# A nanobody on the helices and strand of a Bacteroidota acylphosphatase

The nanobody covers a patch of this Bacteroidota acylphosphatase built from two helices, a loop and a strand. One helix runs through the middle, mixing charged and hydrophobic side chains, and the strand beside it offers backbone for hydrogen bonding. All structures and outcomes here are computed rather than measured, with each mutation's effect inferred from a prediction of the interface.

Target sequence: MTKHYNITVKGIVQGVWYRKNTQDKARELEIKGFVKNLPNGDVYLEAEGNEQQLKLLLDWCAIGPEHARVEHVSFEEADLKSFRHFEIER

Starting nanobody: EVQLVESGGGLVQAGGSLRLSCAASGFKFSNYDVYWYRQAPGKQRVVVASISSSGNTYYSNSVKGRFTISRDNAKNTVYLQMNSLKPEDTAVYYCARWDLGGGVVNAHWGQGTQVTVSS

A model of the two together, with the target as the first chain:
Amino acid sequence: MTKHYNITVKGIVQGVWYRKNTQDKARELEIKGFVKNLPNGDVYLEAEGNEQQLKLLLDWCAIGPEHARVEHVSFEEADLKSFRHFEIER
Amino acid sequence: EVQLVESGGGLVQAGGSLRLSCAASGFKFSNYDVYWYRQAPGKQRVVVASISSSGNTYYSNSVKGRFTISRDNAKNTVYLQMNSLKPEDTAVYYCARWDLGGGVVNAHWGQGTQVTVSS
Repeated sequence: MTKHYNITVKGIVQGVWYRKNTQDKARELEIKGFVKNLPNGDVYLEAEGNEQQLKLLLDWCAIGPEHARVEHVSFEEADLKSFRHFEIER
Repeated sequence: EVQLVESGGGLVQAGGSLRLSCAASGFKFSNYDVYWYRQAPGKQRVVVASISSSGNTYYSNSVKGRFTISRDNAKNTVYLQMNSLKPEDTAVYYCARWDLGGGVVNAHWGQGTQVTVSS
């Protein structure tokens, strides 16, 4: 069953290739959605996939790419938007 | 307190097999997904396999078809059977439990077990 998660990542997570690495991981997991930087320094993403795919993405988000320092990851389920790809947004 | 203790690592020739164990305590094991990660020298920790509380499995592309994850809820233990081992499988292997309660992601890690695959 496809679910939709809104995910917020806090920490030293901008300017460290977080969004590109998130896109790569999401595509590996066959997850659709987007990732973007927020003005407050957070990384925000919305992701659609099955429960196992989404749990794997959440776990990856908490690790992040090599130069990131992830301090907190939160998520909530929301209604499907039926994304077709996983893209970096502005 | 949540504890995860890995064992079964060692030195093995390429093409060989190893079986890792992760003994869990301090939580209701049957309710949680458990993951195997590995960390090669100079690299980040990456997921290799996971098994859900209901028995659903995931494998990374690099190990699919060679590794098998399983669980024994009676023994609070997760296993990783590693067949057809390659030198690139050399790493410290960690088991992990992720906690997603309250919409927040947290991890509990074991201490790790070394796997070394000689060519």

Residues are numbered sequentially along each chain, not by an antibody scheme. At the start, the nanobody's Asp33, Tyr35, Tyr37, Trp98 and Leu100 meet the central helix between target Lys55 and Ile63. Its Tyr58 reaches the other helix, Gln44 meets the loop, and Gly103 and Val105 pair with the strand. Each mutant is compared with the parent sequence, meaning the best design so far.

## 1. Tyr58Trp

Tyr58 in CDR2 rests against target Leu29, Gln52 and Leu56. Tryptophan is predicted to diminish binding greatly. The mutant cannot be placed reliably on the target, perhaps because the double ring is too bulky for the spot where the helices meet.

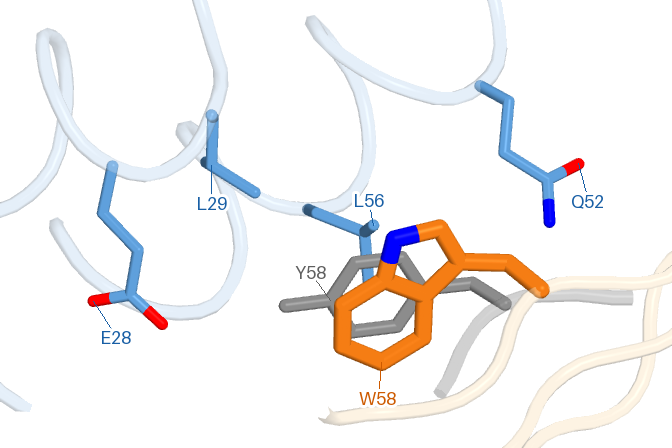
Tyr58Trp, with the old side chain in gray, the new one in orange and target Glu28, Leu29, Gln52 and Leu56 in blue. Each close-up shows one of several predicted models, with close polar atoms joined by dashes; some don't hold up in repeat predictions, and the text doesn't count them.

## 2. Leu100Tyr

Leu100 in CDR3 lies against target Lys55, Leu58 and Phe75. With tyrosine the modelled interface improves greatly, and this becomes the parent sequence. Tyr100 keeps those contacts and adds a hydrogen bond to target Asp59. Its ring probably suits the hydrophobic patch while its hydroxyl reaches the acid at the edge.

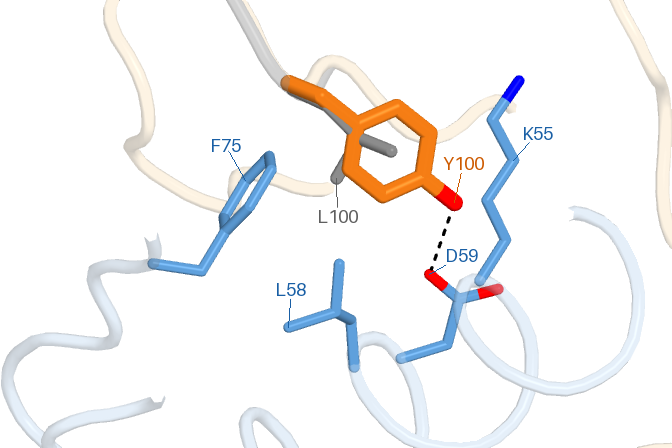
Leu100Tyr beside target Lys55, Leu58, Asp59 and Phe75.

## 3. Asp33Gln

Asp33 in CDR1 forms a salt bridge with target Lys55 in the starting design, but only grazes it in the parent sequence. Glutamine is computed to be unfavorable. It just brushes target Gln52, and losing the negative charge may remove a loose attraction to the lysine.

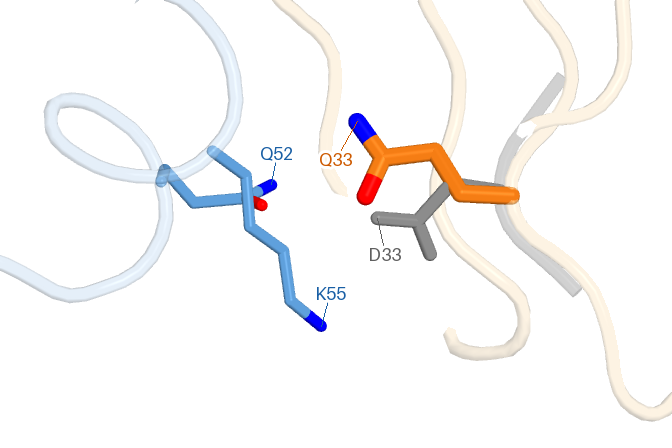
Asp33Gln with target Gln52 and Lys55.

## 4. Tyr100Pro

Tyr100 covers target Lys55, Leu58 and Phe75 and hydrogen-bonds to Asp59. The modelled interface deteriorates sharply with proline, and no dependable binding geometry emerges. Proline lacks both the aromatic ring and the hydroxyl, and its constrained backbone may also distort CDR3.

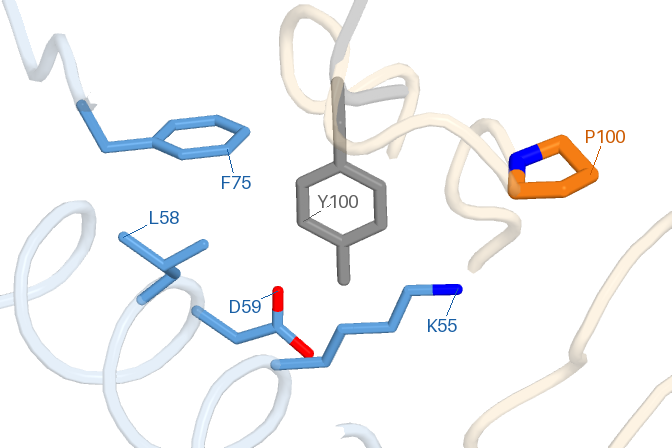
Tyr100Pro laid onto the parent's pose, with target Lys55, Leu58, Asp59 and Phe75.

## 5. Ser30Asp

Ser30 in CDR1 makes no consistent contact with the target. Aspartate leaves predicted binding essentially unchanged, and serine stays. The new side chain finds no partner either, which likely explains the indifference.

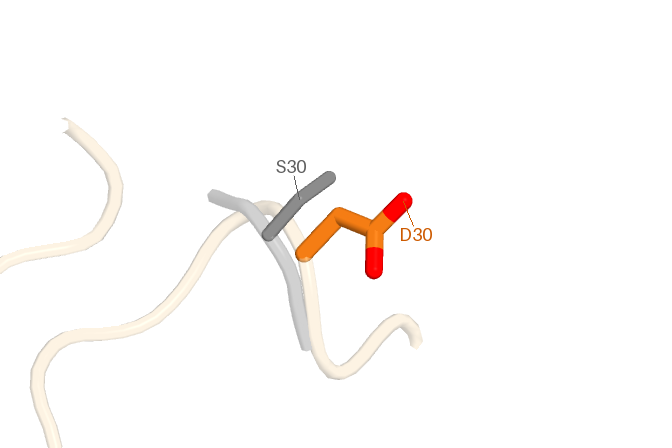
Ser30Asp, with no target residue close enough to draw.

## 6. Trp98Tyr

Trp98 in CDR3 lies across target Asp59, Ala62 and Ile63, hydrogen-bonding to the aspartate. Tyrosine is computed to be strongly unfavorable. It touches only Asp59, without the hydrogen bond. The nanobody's Tyr35 gains packing against that aspartate, but its Trp109 loses target Ile63. The smaller ring apparently cannot span this turn of helix as the indole does.

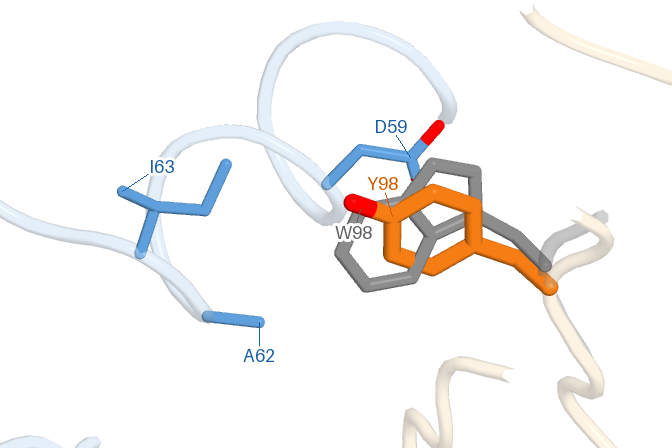
Trp98Tyr against target Asp59, Ala62 and Ile63.

## 7. Val105Leu

Val105 in CDR3 nestles among target Leu58, Val73 and Phe75, with a backbone hydrogen bond to Val73. Leucine is predicted to diminish binding, although it keeps all these contacts. Elsewhere, the nanobody's Tyr35, Gln44 and Tyr58 gain interactions, while its Trp109 loses target Ile63. The contacts give no clear explanation, though a larger side chain may shift how the nanobody sits.

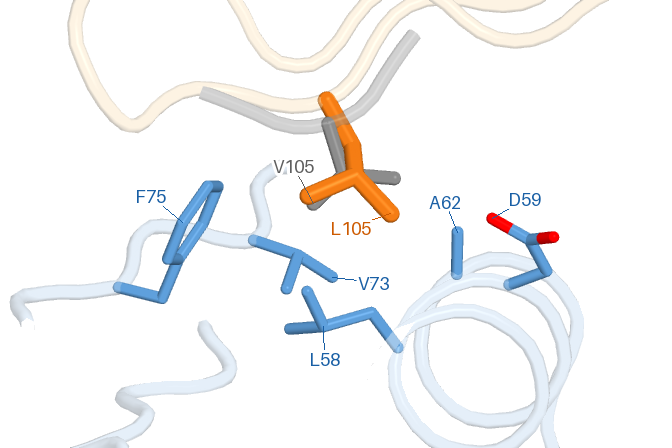
Val105Leu among target Leu58, Asp59, Ala62, Val73 and Phe75.

## 8. Tyr58Arg

In the parent sequence, Tyr58 leans on target Leu29 and Leu56. With arginine, the modelled interface deteriorates. Arg58 hydrogen-bonds to target Gln52 but leaves both leucines, suggesting that a polar contact does not repay the lost hydrophobic packing.

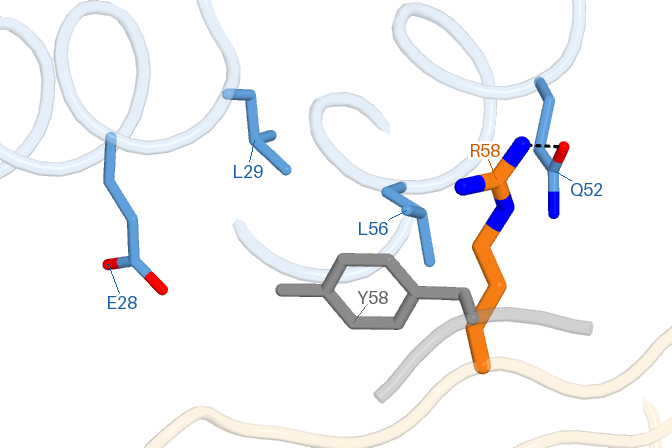
Tyr58Arg with target Glu28, Leu29, Gln52 and Leu56.

## 9. Ser53Asn

Ser53 in CDR2 has no regular partner on the target. Asparagine is computed to be about neutral and is not kept. It makes no lasting contact either, so this position seems to contribute little.

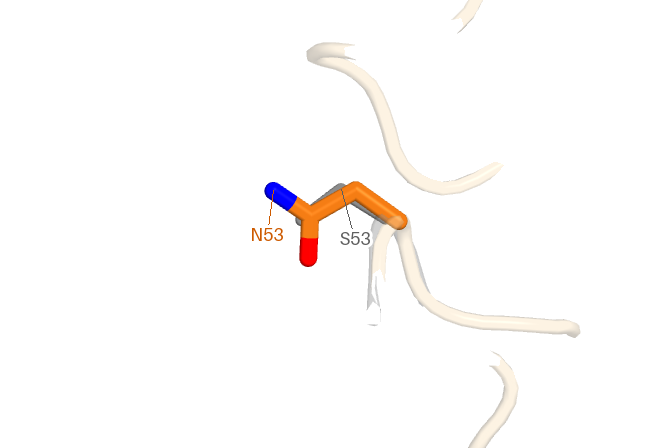
Ser53Asn, with no target residue near enough to show.

## 10. Asp33Thr

Asp33 sits at the edge of contact with target Lys55. Replacing it with threonine is predicted to diminish binding. Thr33 has no stable contact, and the nanobody's Gln44 loses its packing against target Pro65. The missing charge is again a plausible cause.

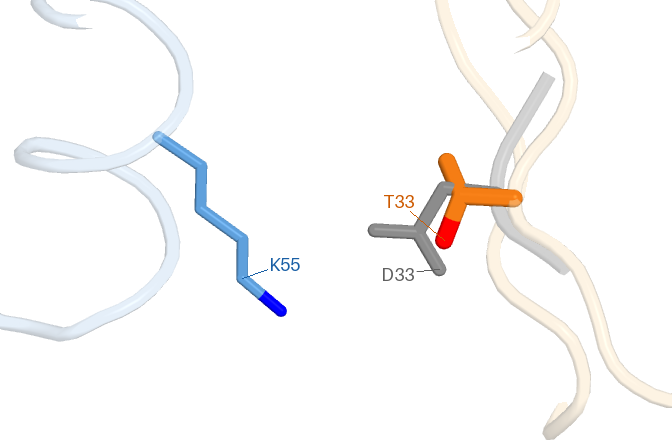
Asp33Thr near target Lys55.

## 11. Ser52Thr

Ser52 in CDR2 does not consistently reach the target. Threonine is computed to be favorable and joins Tyr100 in the parent sequence. Thr52 makes glancing contact with target Gln52. The added methyl group may fill a little space or steady the loop, though so light a contact is thin evidence.

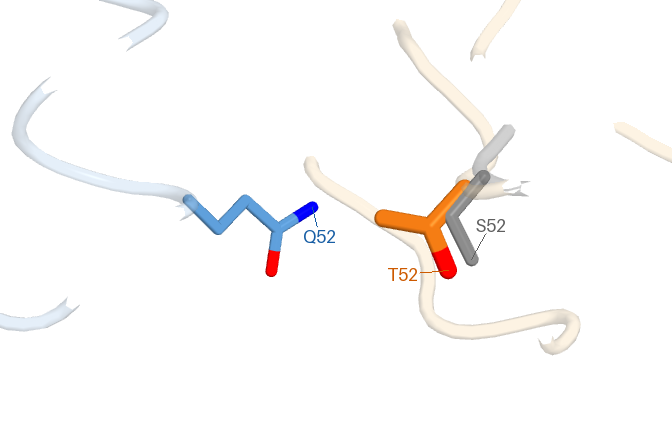
Ser52Thr beside target Gln52.

## 12. Asp33Tyr

Asp33 still only skims target Lys55. The modelled interface deteriorates when tyrosine takes its place. Yet Tyr33 packs against target Gln52 and Lys55, and the nanobody's Tyr35 and Ser50 gain contacts with target Asp59 and Gln52, respectively. Glutamine, threonine and tyrosine all remove the acid, so charge appears to matter more here than added contact.

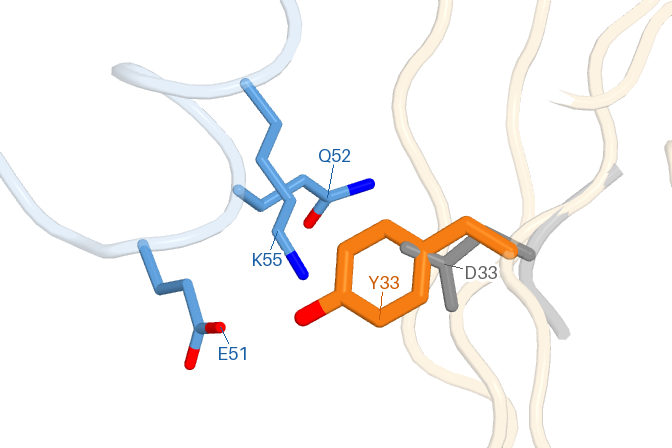
Asp33Tyr with target Glu51, Gln52 and Lys55.

## 13. Gly103Ile

Gly103 in CDR3 forms a backbone-to-backbone hydrogen bond with target Phe75. Isoleucine is predicted to diminish binding severely. That bond disappears, and Ile103 merely brushes target Val73 and Ser74. The nanobody's Val105 loses target Leu58 and its Gln44 loses a hydrogen bond to target Pro65, although its Val47, Ser50 and Tyr100 gain contacts. Glycine probably permits a close approach to the strand that a branched side chain prevents.

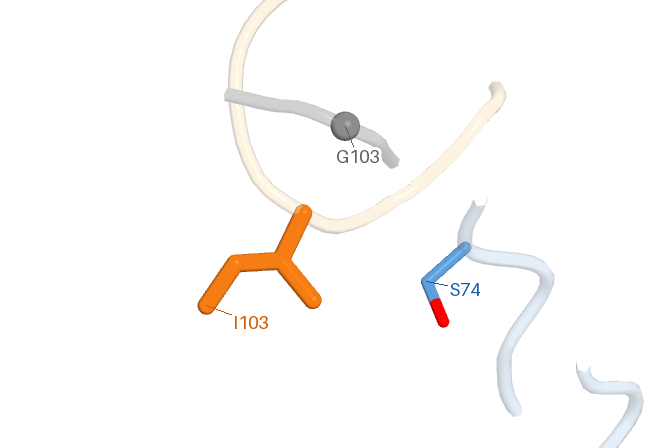
Gly103Ile near target Ser74, with the parent laid onto the mutant's pose.

## 14. Val105Ile

Val105 contacts target Leu58, Val73 and Phe75 and pairs with the backbone of Val73. Isoleucine is computed to be unfavorable. As with leucine, the local contacts survive while the nanobody's Trp109 loses target Ile63. The repetition suggests that even one extra carbon here disturbs packing farther along the helix.

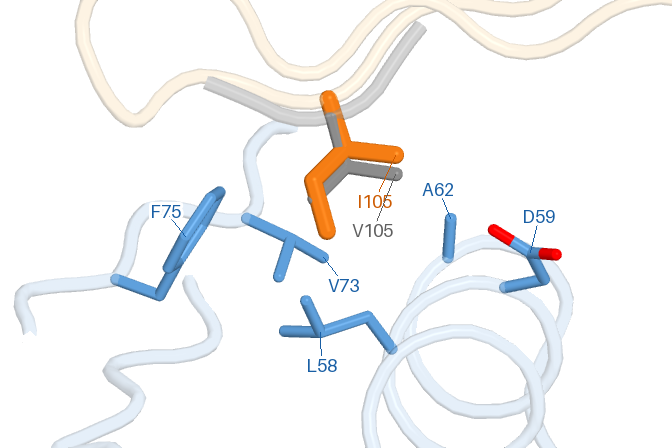
Val105Ile among target Leu58, Asp59, Ala62, Val73 and Phe75.

## 15. Val34Met

Val34 in CDR1 has no persistent contact with the target. Methionine is predicted to boost binding and is carried into the parent sequence. Met34 does not engage the target either, so contacts do not explain the gain. This position usually faces a nanobody's core, where it might adjust neighboring interface residues.

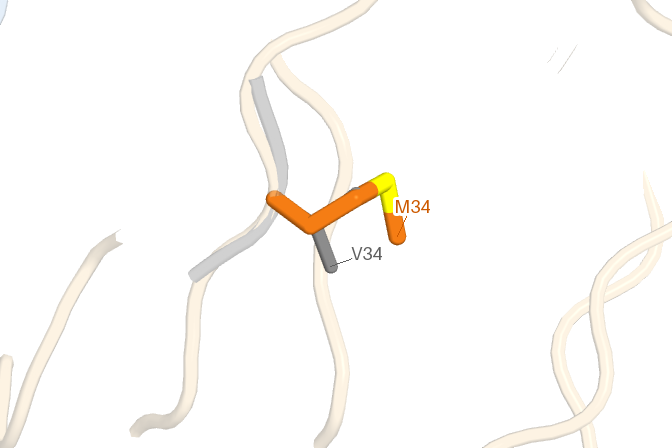
Val34Met, with no target residue within drawing range.

## 16. Ser50His

Ser50 in CDR2 lightly touches target Gln52 and Leu56. With histidine, the modelled interface deteriorates greatly. His50 packs against Gln52 and hydrogen-bonds to it, but no longer reaches Leu56. These contacts hardly account for so large a loss, and the ring may simply crowd a space suited to a small residue.

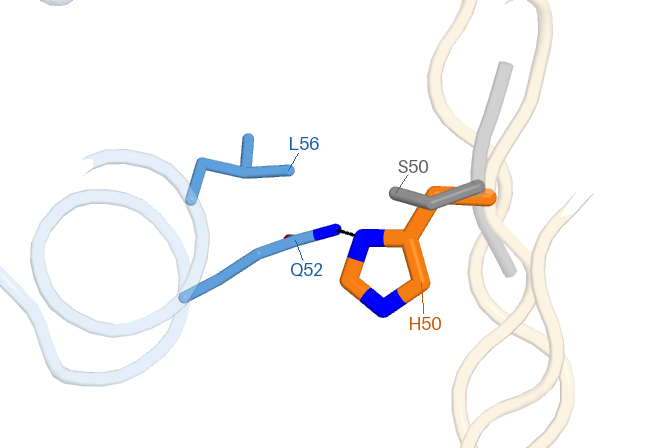
Ser50His beside target Gln52 and Leu56.

## The best design and what the predictions favor

The best design carries Val34Met/Ser52Thr/Leu100Tyr. Its interface is modelled with confidence, and it is predicted to bind far better than the start.

Final sequence: EVQLVESGGGLVQAGGSLRLSCAASGFKFSNYDMYWYRQAPGKQRVVVASITSSGNTYYSNSVKGRFTISRDNAKNTVYLQMNSLKPEDTAVYYCARWDYGGGVVNAHWGQGTQVTVSS

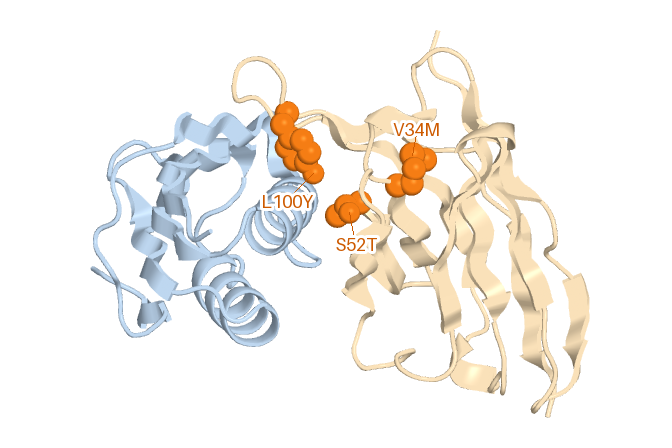
The final complex, with the target in pale blue, the nanobody in pale orange and the Val34Met/Ser52Thr/Leu100Tyr side chains as orange spheres.

The predictions favor aromatic side chains along the target's central helix, each matched to its site. The nanobody's Trp98 spans target Asp59, Ala62 and Ile63, while its Tyr100 covers target Lys55, Leu58 and Phe75. Both Tyr100 and Tyr35 hydrogen-bond to target Asp59. The nanobody's Tyr58 covers target Leu29 and Leu56 and bonds to Glu28. From the framework, Tyr37 and Trp109 meet target Ile63, and Gln44 holds the loop that follows.

At the target's strand, the predictions favor backbone pairing through compact nanobody residues, glycine at 103 and valine at 105. Elsewhere on the nanobody they prefer aspartate at 33, serine at 50, threonine at 52 and methionine at 34, and are indifferent to the mutations tried at 30 and 53. They disfavor extra bulk at 50, 103 or 105, a smaller ring at 98, proline at 100, tryptophan or arginine at 58, and loss of the charge at 33, even when the replacement makes new contacts.